The binder, an antibody Fv, covers a patch of short strand segments and loops on a phage tail fiber protein from Nocardiopsaceae. The surface mixes small, aromatic and charged side chains.

Target sequence: MALAADFRNRLLDGGGVGEAVTASLHTSTAEPTAGSDEVTGGSYARQAITWAAASSGSVSVAQEIAFNVPAGTTVRWVGLWDASSTWLGALKTSTDEVFESAGVARVDPATINLTNQP

Starting antibody: VH: EVQLVQSGAEVKKPGESLKISCKGSGYTFTKGSIGWVRQMPGKGLEWMGVILVAYSKTRYSPSFQGQVTISADKSISTAYLQWSSLKASDTAMYYCARDGNDLDVVLYPQEYDVWGKGTTVTVSS VL: QSVLTQPPSASGTPGQRVTISCSGSSSNFERTEVYWYQQLPGTAPKLFIYRNNRRPSGVPDRFSGSKSGTSASLAISGLRSEDEADYYCAANDSKLKAGVFGTGTKVTVL

Backbone model:
Amino acid sequence: MALAADFRNRLLDGGGVGEAVTASLHTSTAEPTAGSDEVTGGSYARQAITWAAASSGSVSVAQEIAFNVPAGTTVRWVGLWDASSTWLGALKTSTDEVFESAGVARVDPATINLTNQP
Amino acid sequence: EVQLVQSGAEVKKPGESLKISCKGSGYTFTKGSIGWVRQMPGKGLEWMGVILVAYSKTRYSPSFQGQVTISADKSISTAYLQWSSLKASDTAMYYCARDGNDLDVVLYPQEYDVWGKGTTVTVSS
Amino acid sequence: QSVLTQPPSASGTPGQRVTISCSGSSSNFERTEVYWYQQLPGTAPKLFIYRNNRRPSGVPDRFSGSKSGTSASLAISGLRSEDEADYYCAANDSKLKAGVFGTGTKVTVL
Repeated sequence: MALAADFRNRLLDGGGVGEAVTASLHTSTAEPTAGSDEVTGGSYARQAITWAAASSGSVSVAQEIAFNVPAGTTVRWVGLWDASSTWLGALKTSTDEVFESAGVARVDPATINLTNQP
Repeated sequence: EVQLVQSGAEVKKPGESLKISCKGSGYTFTKGSIGWVRQMPGKGLEWMGVILVAYSKTRYSPSFQGQVTISADKSISTAYLQWSSLKASDTAMYYCARDGNDLDVVLYPQEYDVWGKGTTVTVSS
Repeated sequence: QSVLTQPPSASGTPGQRVTISCSGSSSNFERTEVYWYQQLPGTAPKLFIYRNNRRPSGVPDRFSGSKSGTSASLAISGLRSEDEADYYCAANDSKLKAGVFGTGTKVTVL
């Protein structure tokens, strides 16, 4: 499961918006567990998340999250962490993002959008 | 080369004040945090607290909250650890260490990839 | 309060594999990251393992970290005399609201 069910529900209720404060990128084909297979090297670093206010049972990031990634990287997951650096889970990217050369991986508002089912 | 240079050894009496320093070089000092670690003679490492330099935001271990002050002067790339009134039990080695993470939403940075050589503080009558 | 518990000592002969455990409270430890520091006698600690199992540049690949459930482990394969040191695990403790170092393990090479 990309996110723990309890965390997803808290995020959608608006109470969990501030709980996930940083994001990371991961390369494994399987869902990463406890932060496994994070991108390393170059000027890659975890990035802060700013969440948009929850509305209509959905929540998204307020602004793009940009990561420097080294050459030879394939990005498959966005990991989420709390303020104590506790792993909250991962979201699968819509497609694998291949970086044959060093570049910038961008996670935009459309990529992270959680919606309650009616 | 990323370095943290700490001030020299100190010999003090109980009740005196002390401020020791940790100067960073070889990196942008505001792009990281500085943690302070105590090691009493023959004992293990104790996390005292951290300053997120860019934001002048400090976090303290509960054991050290109110016992010391952590600060920084960005203009000279220097962090400080300070006591207003030393006790004999403050006799220890004090290390500073850098975590390159500069995000103010991370409360307790602990990935210390660069360490100072330590400052020995001796407090005796 | 919360403590990362390590055995006080471990030993081996040159070439052997030595492992050091690090145990924390179970509730948040499973999802926290564990770091390992080597401290040679009379020197500052040095980061040997970060984010559970990663090695910084310059750390020999005979050092490895792992983490499972409520326990983390540092393994030294092919033990050498220069590995004789104190080793500390470290992690954040969300209940204590602080970083925490383990109790430390003295590795002796026989």

Residues are numbered sequentially along each chain, without an antibody numbering scheme. All structures and binding effects here are computed, and none is measured. Each round mutates the template, meaning the best design so far.

## Round 1: light 33 and 54

Light E33W replaces a CDR-L1 glutamate that forms a salt bridge with target Arg46 and rests on Trp81, near the like-charged Glu38. Light R54H replaces a CDR-L2 arginine that hydrogen-bonds to the target's Glu38 backbone and touches Thr40.

The predicted affinity trails the template's by a wide margin. The variant has no reliable pose, so its contacts are unknown, but losing charges beside this charged patch is a plausible cause.

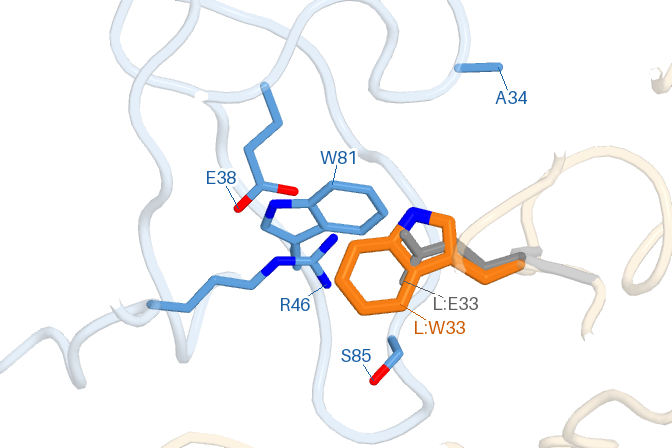
Light E33W, laid onto the earlier design's pose, near target Glu38, Arg46 and Trp81, with the old side chain gray, the new orange and target residues blue. These views use one predicted model apiece and draw its polar contacts as dashes; the text follows the consensus of the predictions, so the two can differ.

## Round 2: heavy 106 and 107, light 52 and 54

The mutations are heavy V106A and L107F with light N52D and R54K. In CDR-H3, Val106 grazes target Thr22, Ala83 and Ser85, while Leu107 lies against Ala83 and pairs with its backbone. Light Asn52 brushes target Ala34, and light Arg54 meets Glu38 and Thr40.

This binder is predicted to bind about as strongly as the template, which stays. Heavy Ala106 settles on Ala83, and heavy Phe107 keeps the pairing and adds a backbone hydrogen bond to Ser85. Light Lys54 loses the Glu38 bond, so gains and losses may cancel.

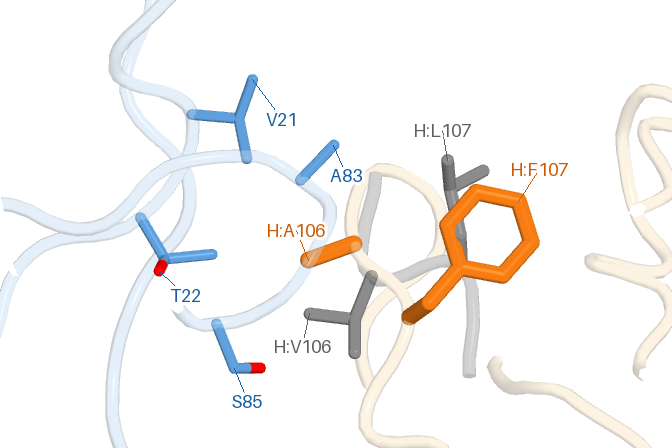
Heavy L107F and V106A beside target Val21, Thr22, Ala83 and Ser85.

## Round 3: heavy 103, light 51

Heavy L103F enlarges a leucine lying against target Gln47. Light R51S removes an arginine that forms a salt bridge with target Glu38 and packs against Arg46 despite their shared charge.

With these mutations, the modelled complex weakens sharply. No dependable pose emerges, and either crowding by the ring or the lost salt bridge could be responsible.

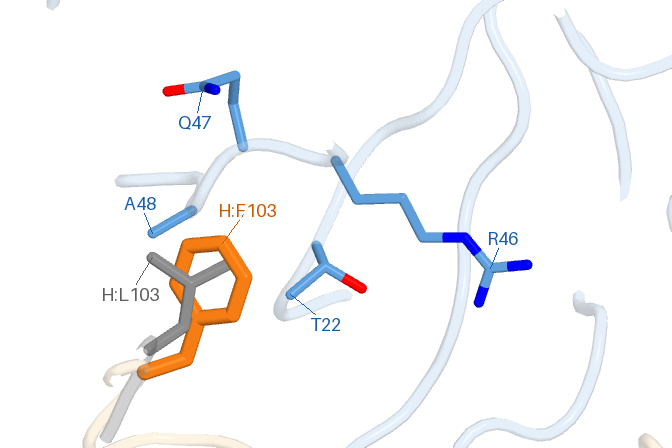
Heavy L103F beside target Thr22, Arg46, Gln47 and Ala48.

## Round 4: heavy 108, light 52

Heavy Y108F takes the hydroxyl from a tyrosine resting on target Ser84. Light N52E puts a charge on a position that only brushes target Ala34.

The predicted effect on binding is unfavorable. The pose is uncertain, and the template's contacts do not explain why.

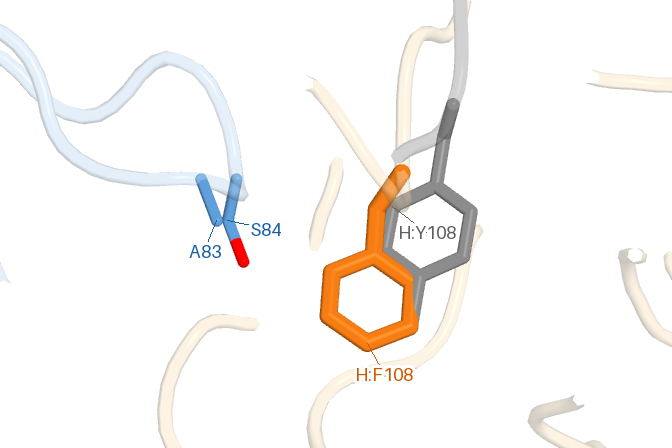
Heavy Y108F beside target Ala83 and Ser84.

## Round 5: heavy 105, light 33, 92 and 94

Heavy V105I enlarges a valine touching target Val21, and light E33D shortens the partner of target Arg46. In CDR-L3, light N92I removes a hydrogen bond to the target's Ser84 backbone, and light S94N alters a residue that skims Ser84.

The computed affinity falls far below the template's, with no trustworthy pose. Aspartate may be too short to reach Arg46, though any of these mutations could contribute.

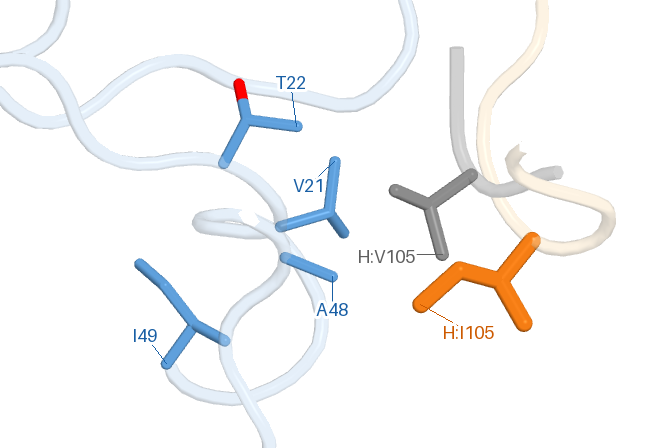
Heavy V105I beside target Val21, Thr22, Ala48 and Ile49.

## Round 6: heavy 55 and 105

Heavy Y55K changes a CDR-H2 residue with no steady target contact. Heavy V105G strips away the side chain touching target Val21.

This binder is predicted to bind more strongly and becomes the template. Lys55 makes no steady contact either, and Gly105 only grazes target Val21 and Ala83. Heavy Leu103 now also reaches Thr22 and Arg46, while light Arg31 stops packing against Trp87. Glycine may let CDR-H3 settle closer, though its effect is not isolated.

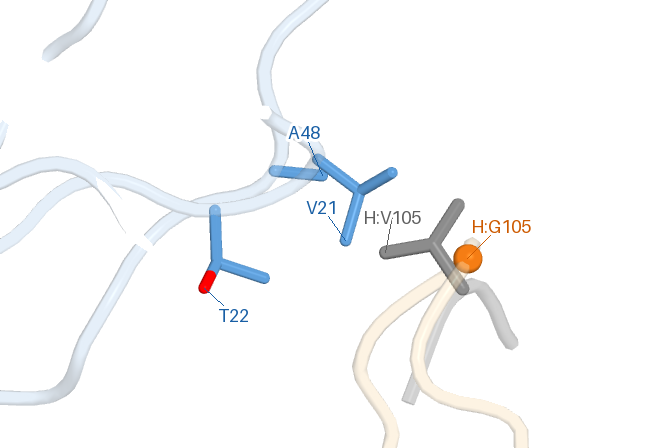
Heavy V105G beside target Val21, Thr22 and Ala48.

## Round 7: heavy 104, light 30

Heavy D104F replaces an aspartate that skims target Val21, Thr22 and Ala48. Light E30M replaces a glutamate at the edge of target Ala34.

Together they weaken the modelled complex. Heavy Phe104 finds no steady contact, and light Met30 still only brushes Ala34. Both probably leave hydrophobic side chains exposed where charged ones were comfortable.

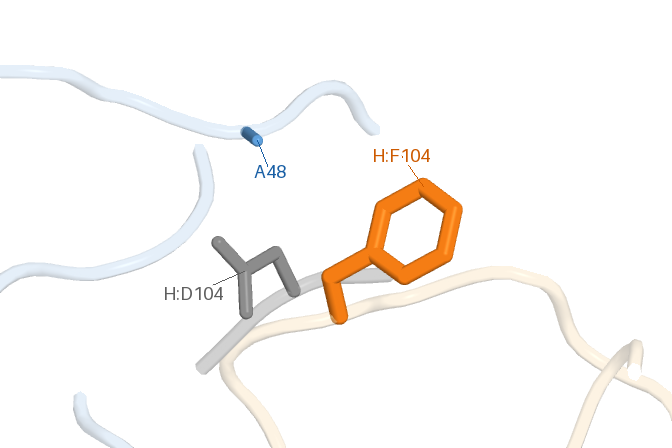
Heavy D104F near target Ala48.

## Round 8: heavy 106, light 94

Heavy V106P changes a valine in light contact with target Val21, Thr22, Ala83 and Ser85. Light S94P changes a serine grazing target Ser84 and Thr86.

The computed effect is unfavorable for binding. Heavy Pro106 remains peripheral and light Pro94 packs against Ser84, so contacts explain little. Proline restricts the backbone, which may strain either loop.

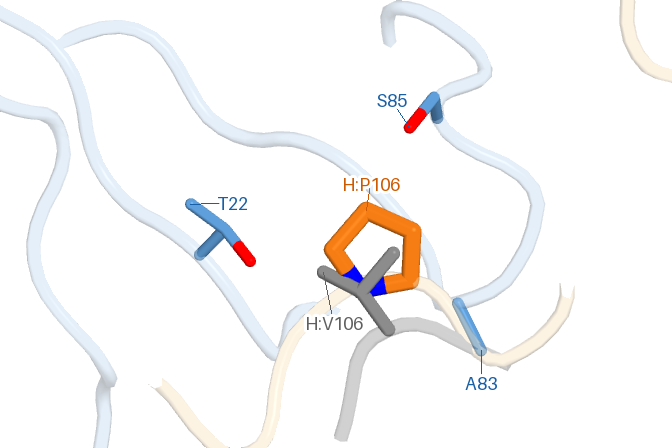
Heavy V106P beside target Thr22, Ala83 and Ser85.

## Round 9: heavy 108, light 33

Heavy Y108I replaces the ring on target Ser84. Light E33L makes the partner of target Arg46 and Trp81 nonpolar.

The predicted affinity is far lower than the template's. Heavy Ile108 still touches Ser84, light Leu33 still touches Trp81, and light Arg51 and Arg54 gain polar contacts with Glu38. The Arg46 salt bridge is gone, however, making it the likeliest cause.

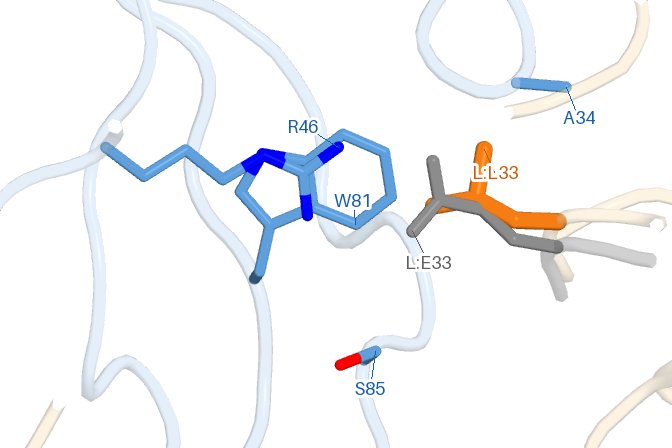
Light E33L beside target Ala34, Arg46, Trp81 and Ser85.

## Round 10: heavy 108 and 109

Heavy Y108V shrinks the residue on target Ser84. Heavy P109S replaces the neighboring proline, which has no steady target contact.

This variant is expected to bind more strongly, and it becomes the template. Val108 keeps its Ser84 packing, and its backbone now hydrogen-bonds to Ser85 and the Ala83 backbone. Ser109 just skims Ser85. Light Ser94 gains packing on target Thr86, while light Lys97 reaches Ser84 and forms a salt bridge with Asp82. A smaller side chain and a freer backbone may together let the loops fit closely.

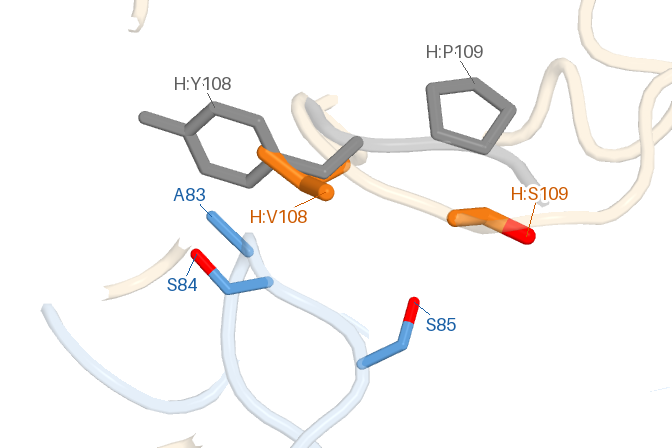
Heavy Y108V and P109S beside target Ala83, Ser84 and Ser85.

## Round 11: heavy 106 and 108

Heavy V106Y enlarges the valine skimming target Val21, Thr22, Ala83 and Ser85. Heavy V108T adds polarity to the residue on Ser84.

These mutations loosen the predicted complex. Tyr106 gains no firm contact. Thr108 keeps the backbone bonds and adds a side-chain bond to Ala83, but stops packing against Ser84, as does light Lys97. Heavy Leu103 also leaves Arg46. The added bond apparently cannot repay the lost packing.

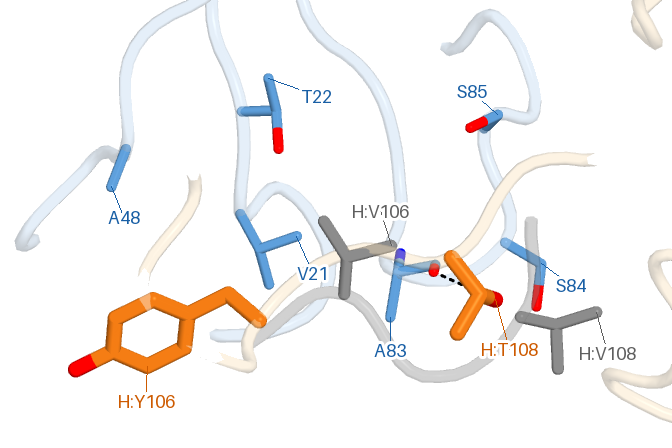
Heavy V108T and V106Y among target Val21, Thr22, Ala48, Ala83, Ser84 and Ser85.

## Round 12: heavy 106, light 32

Heavy V106Y replaces the same peripheral valine, now with light T32P, at a threonine brushing target Ala34, Ser85 and Thr86.

The predicted effect is strongly unfavorable, and no reliable pose is found. Proline may distort CDR-L1 between light Arg31, which pairs with the target's Trp87 backbone, and light Glu33. The tyrosine may share the blame.

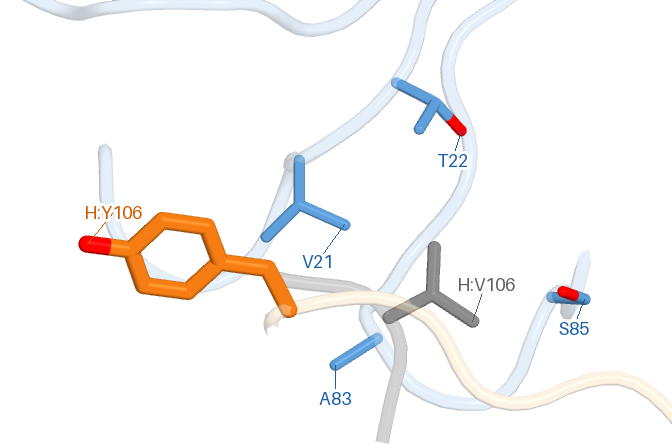
Heavy V106Y beside target Val21, Thr22, Ala83 and Ser85.

## Round 13: heavy 103 and 109

Heavy L103D charges the position lying against target Thr22, Arg46 and Gln47. Heavy S109L enlarges the serine skimming Ser85.

The modelled affinity trails the template's. Asp103 has no steady contact, despite the nearby Arg46. Leu109 packs against Ser85, and light Glu33 and Asn92 gain contacts, but heavy Leu107 loses its Ala83 backbone bond and heavy Val108 its hold on Ser84 and Ser85. CDR-H3 seems to shift, through a lost anchor, added bulk or both.

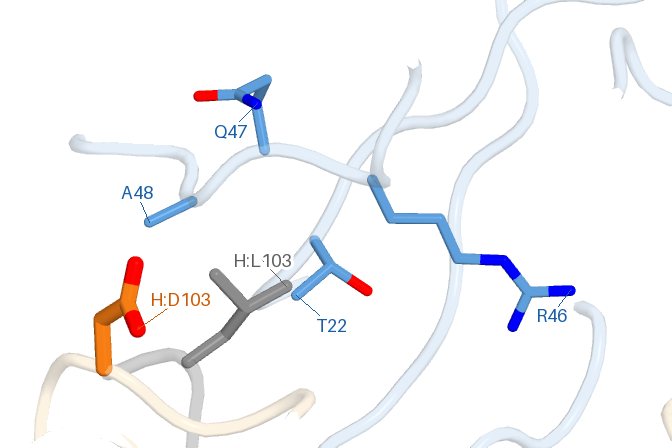
Heavy L103D beside target Thr22, Arg46, Gln47 and Ala48.

## Round 14: heavy 103 and 113, light 29 and 92

Heavy L103V trims the leucine on target Thr22, Arg46 and Gln47, and light N92V removes the hydrogen bond to the Ser84 backbone. Heavy D113G and light F29Y change residues without steady target contacts.

This binder is predicted to bind more strongly and is adopted. Heavy Val103 keeps Thr22 and Gln47 and trades Arg46 for Ala48, while light Val92 packs against Ser84. Light Thr32 takes over packing on Thr86 from light Arg31. Heavy Gly113 and light Tyr29 still lack steady contacts. Compact valines may suit this surface, but no single mutation can be credited.

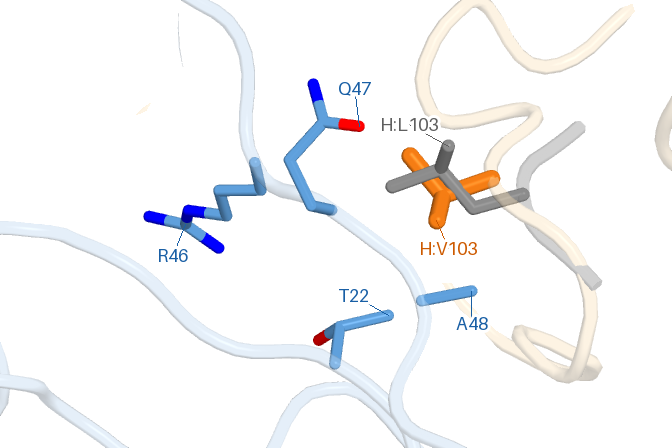
Heavy L103V beside target Thr22, Arg46, Gln47 and Ala48.

## What the predictions favor

The round 14 design is the best overall, with a confidently modelled interface and far stronger predicted binding than the start. It carries heavy Y55K, L103V, V105G, Y108V, P109S and D113G, plus light F29Y and N92V.

Final antibody: VH: EVQLVQSGAEVKKPGESLKISCKGSGYTFTKGSIGWVRQMPGKGLEWMGVILVAKSKTRYSPSFQGQVTISADKSISTAYLQWSSLKASDTAMYYCARDGNDVDGVLVSQEYGVWGKGTTVTVSS VL: QSVLTQPPSASGTPGQRVTISCSGSSSNYERTEVYWYQQLPGTAPKLFIYRNNRRPSGVPDRFSGSKSGTSASLAISGLRSEDEADYYCAAVDSKLKAGVFGTGTKVTVL

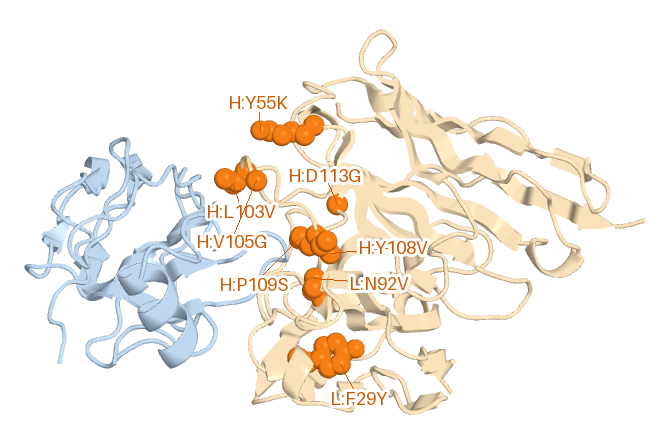
The whole final complex, with the target pale blue, the binder pale orange and side chains that differ from the start as orange spheres.

The predictions favor a close fit along the target loop from Ala83 to Trp87. Heavy 107 and 108 and light Arg31 hold it through backbone hydrogen bonds, with leucine or phenylalanine tolerated at heavy 107. Valines at heavy 108 and light 92 join light Lys97 against Ser84, while light Thr32 and Ser94 cover Thr86. Target Thr22, Gln47 and Ala48 suit a modest aliphatic residue at heavy 103, with glycine nearby at heavy 105.

At the charged patch, they favor light Glu33 against target Arg46 and Trp81, light Arg51 alongside Arg46, and a positive side chain at light 54, where arginine now forms a salt bridge with Glu38.

Because mutations always came in groups, the cautions are inferences. The predictions discourage replacing light Glu33 or Arg51, putting an acid at heavy 103, placing large rings at heavy 103, 104 or 106, and adding prolines to the contacting loops.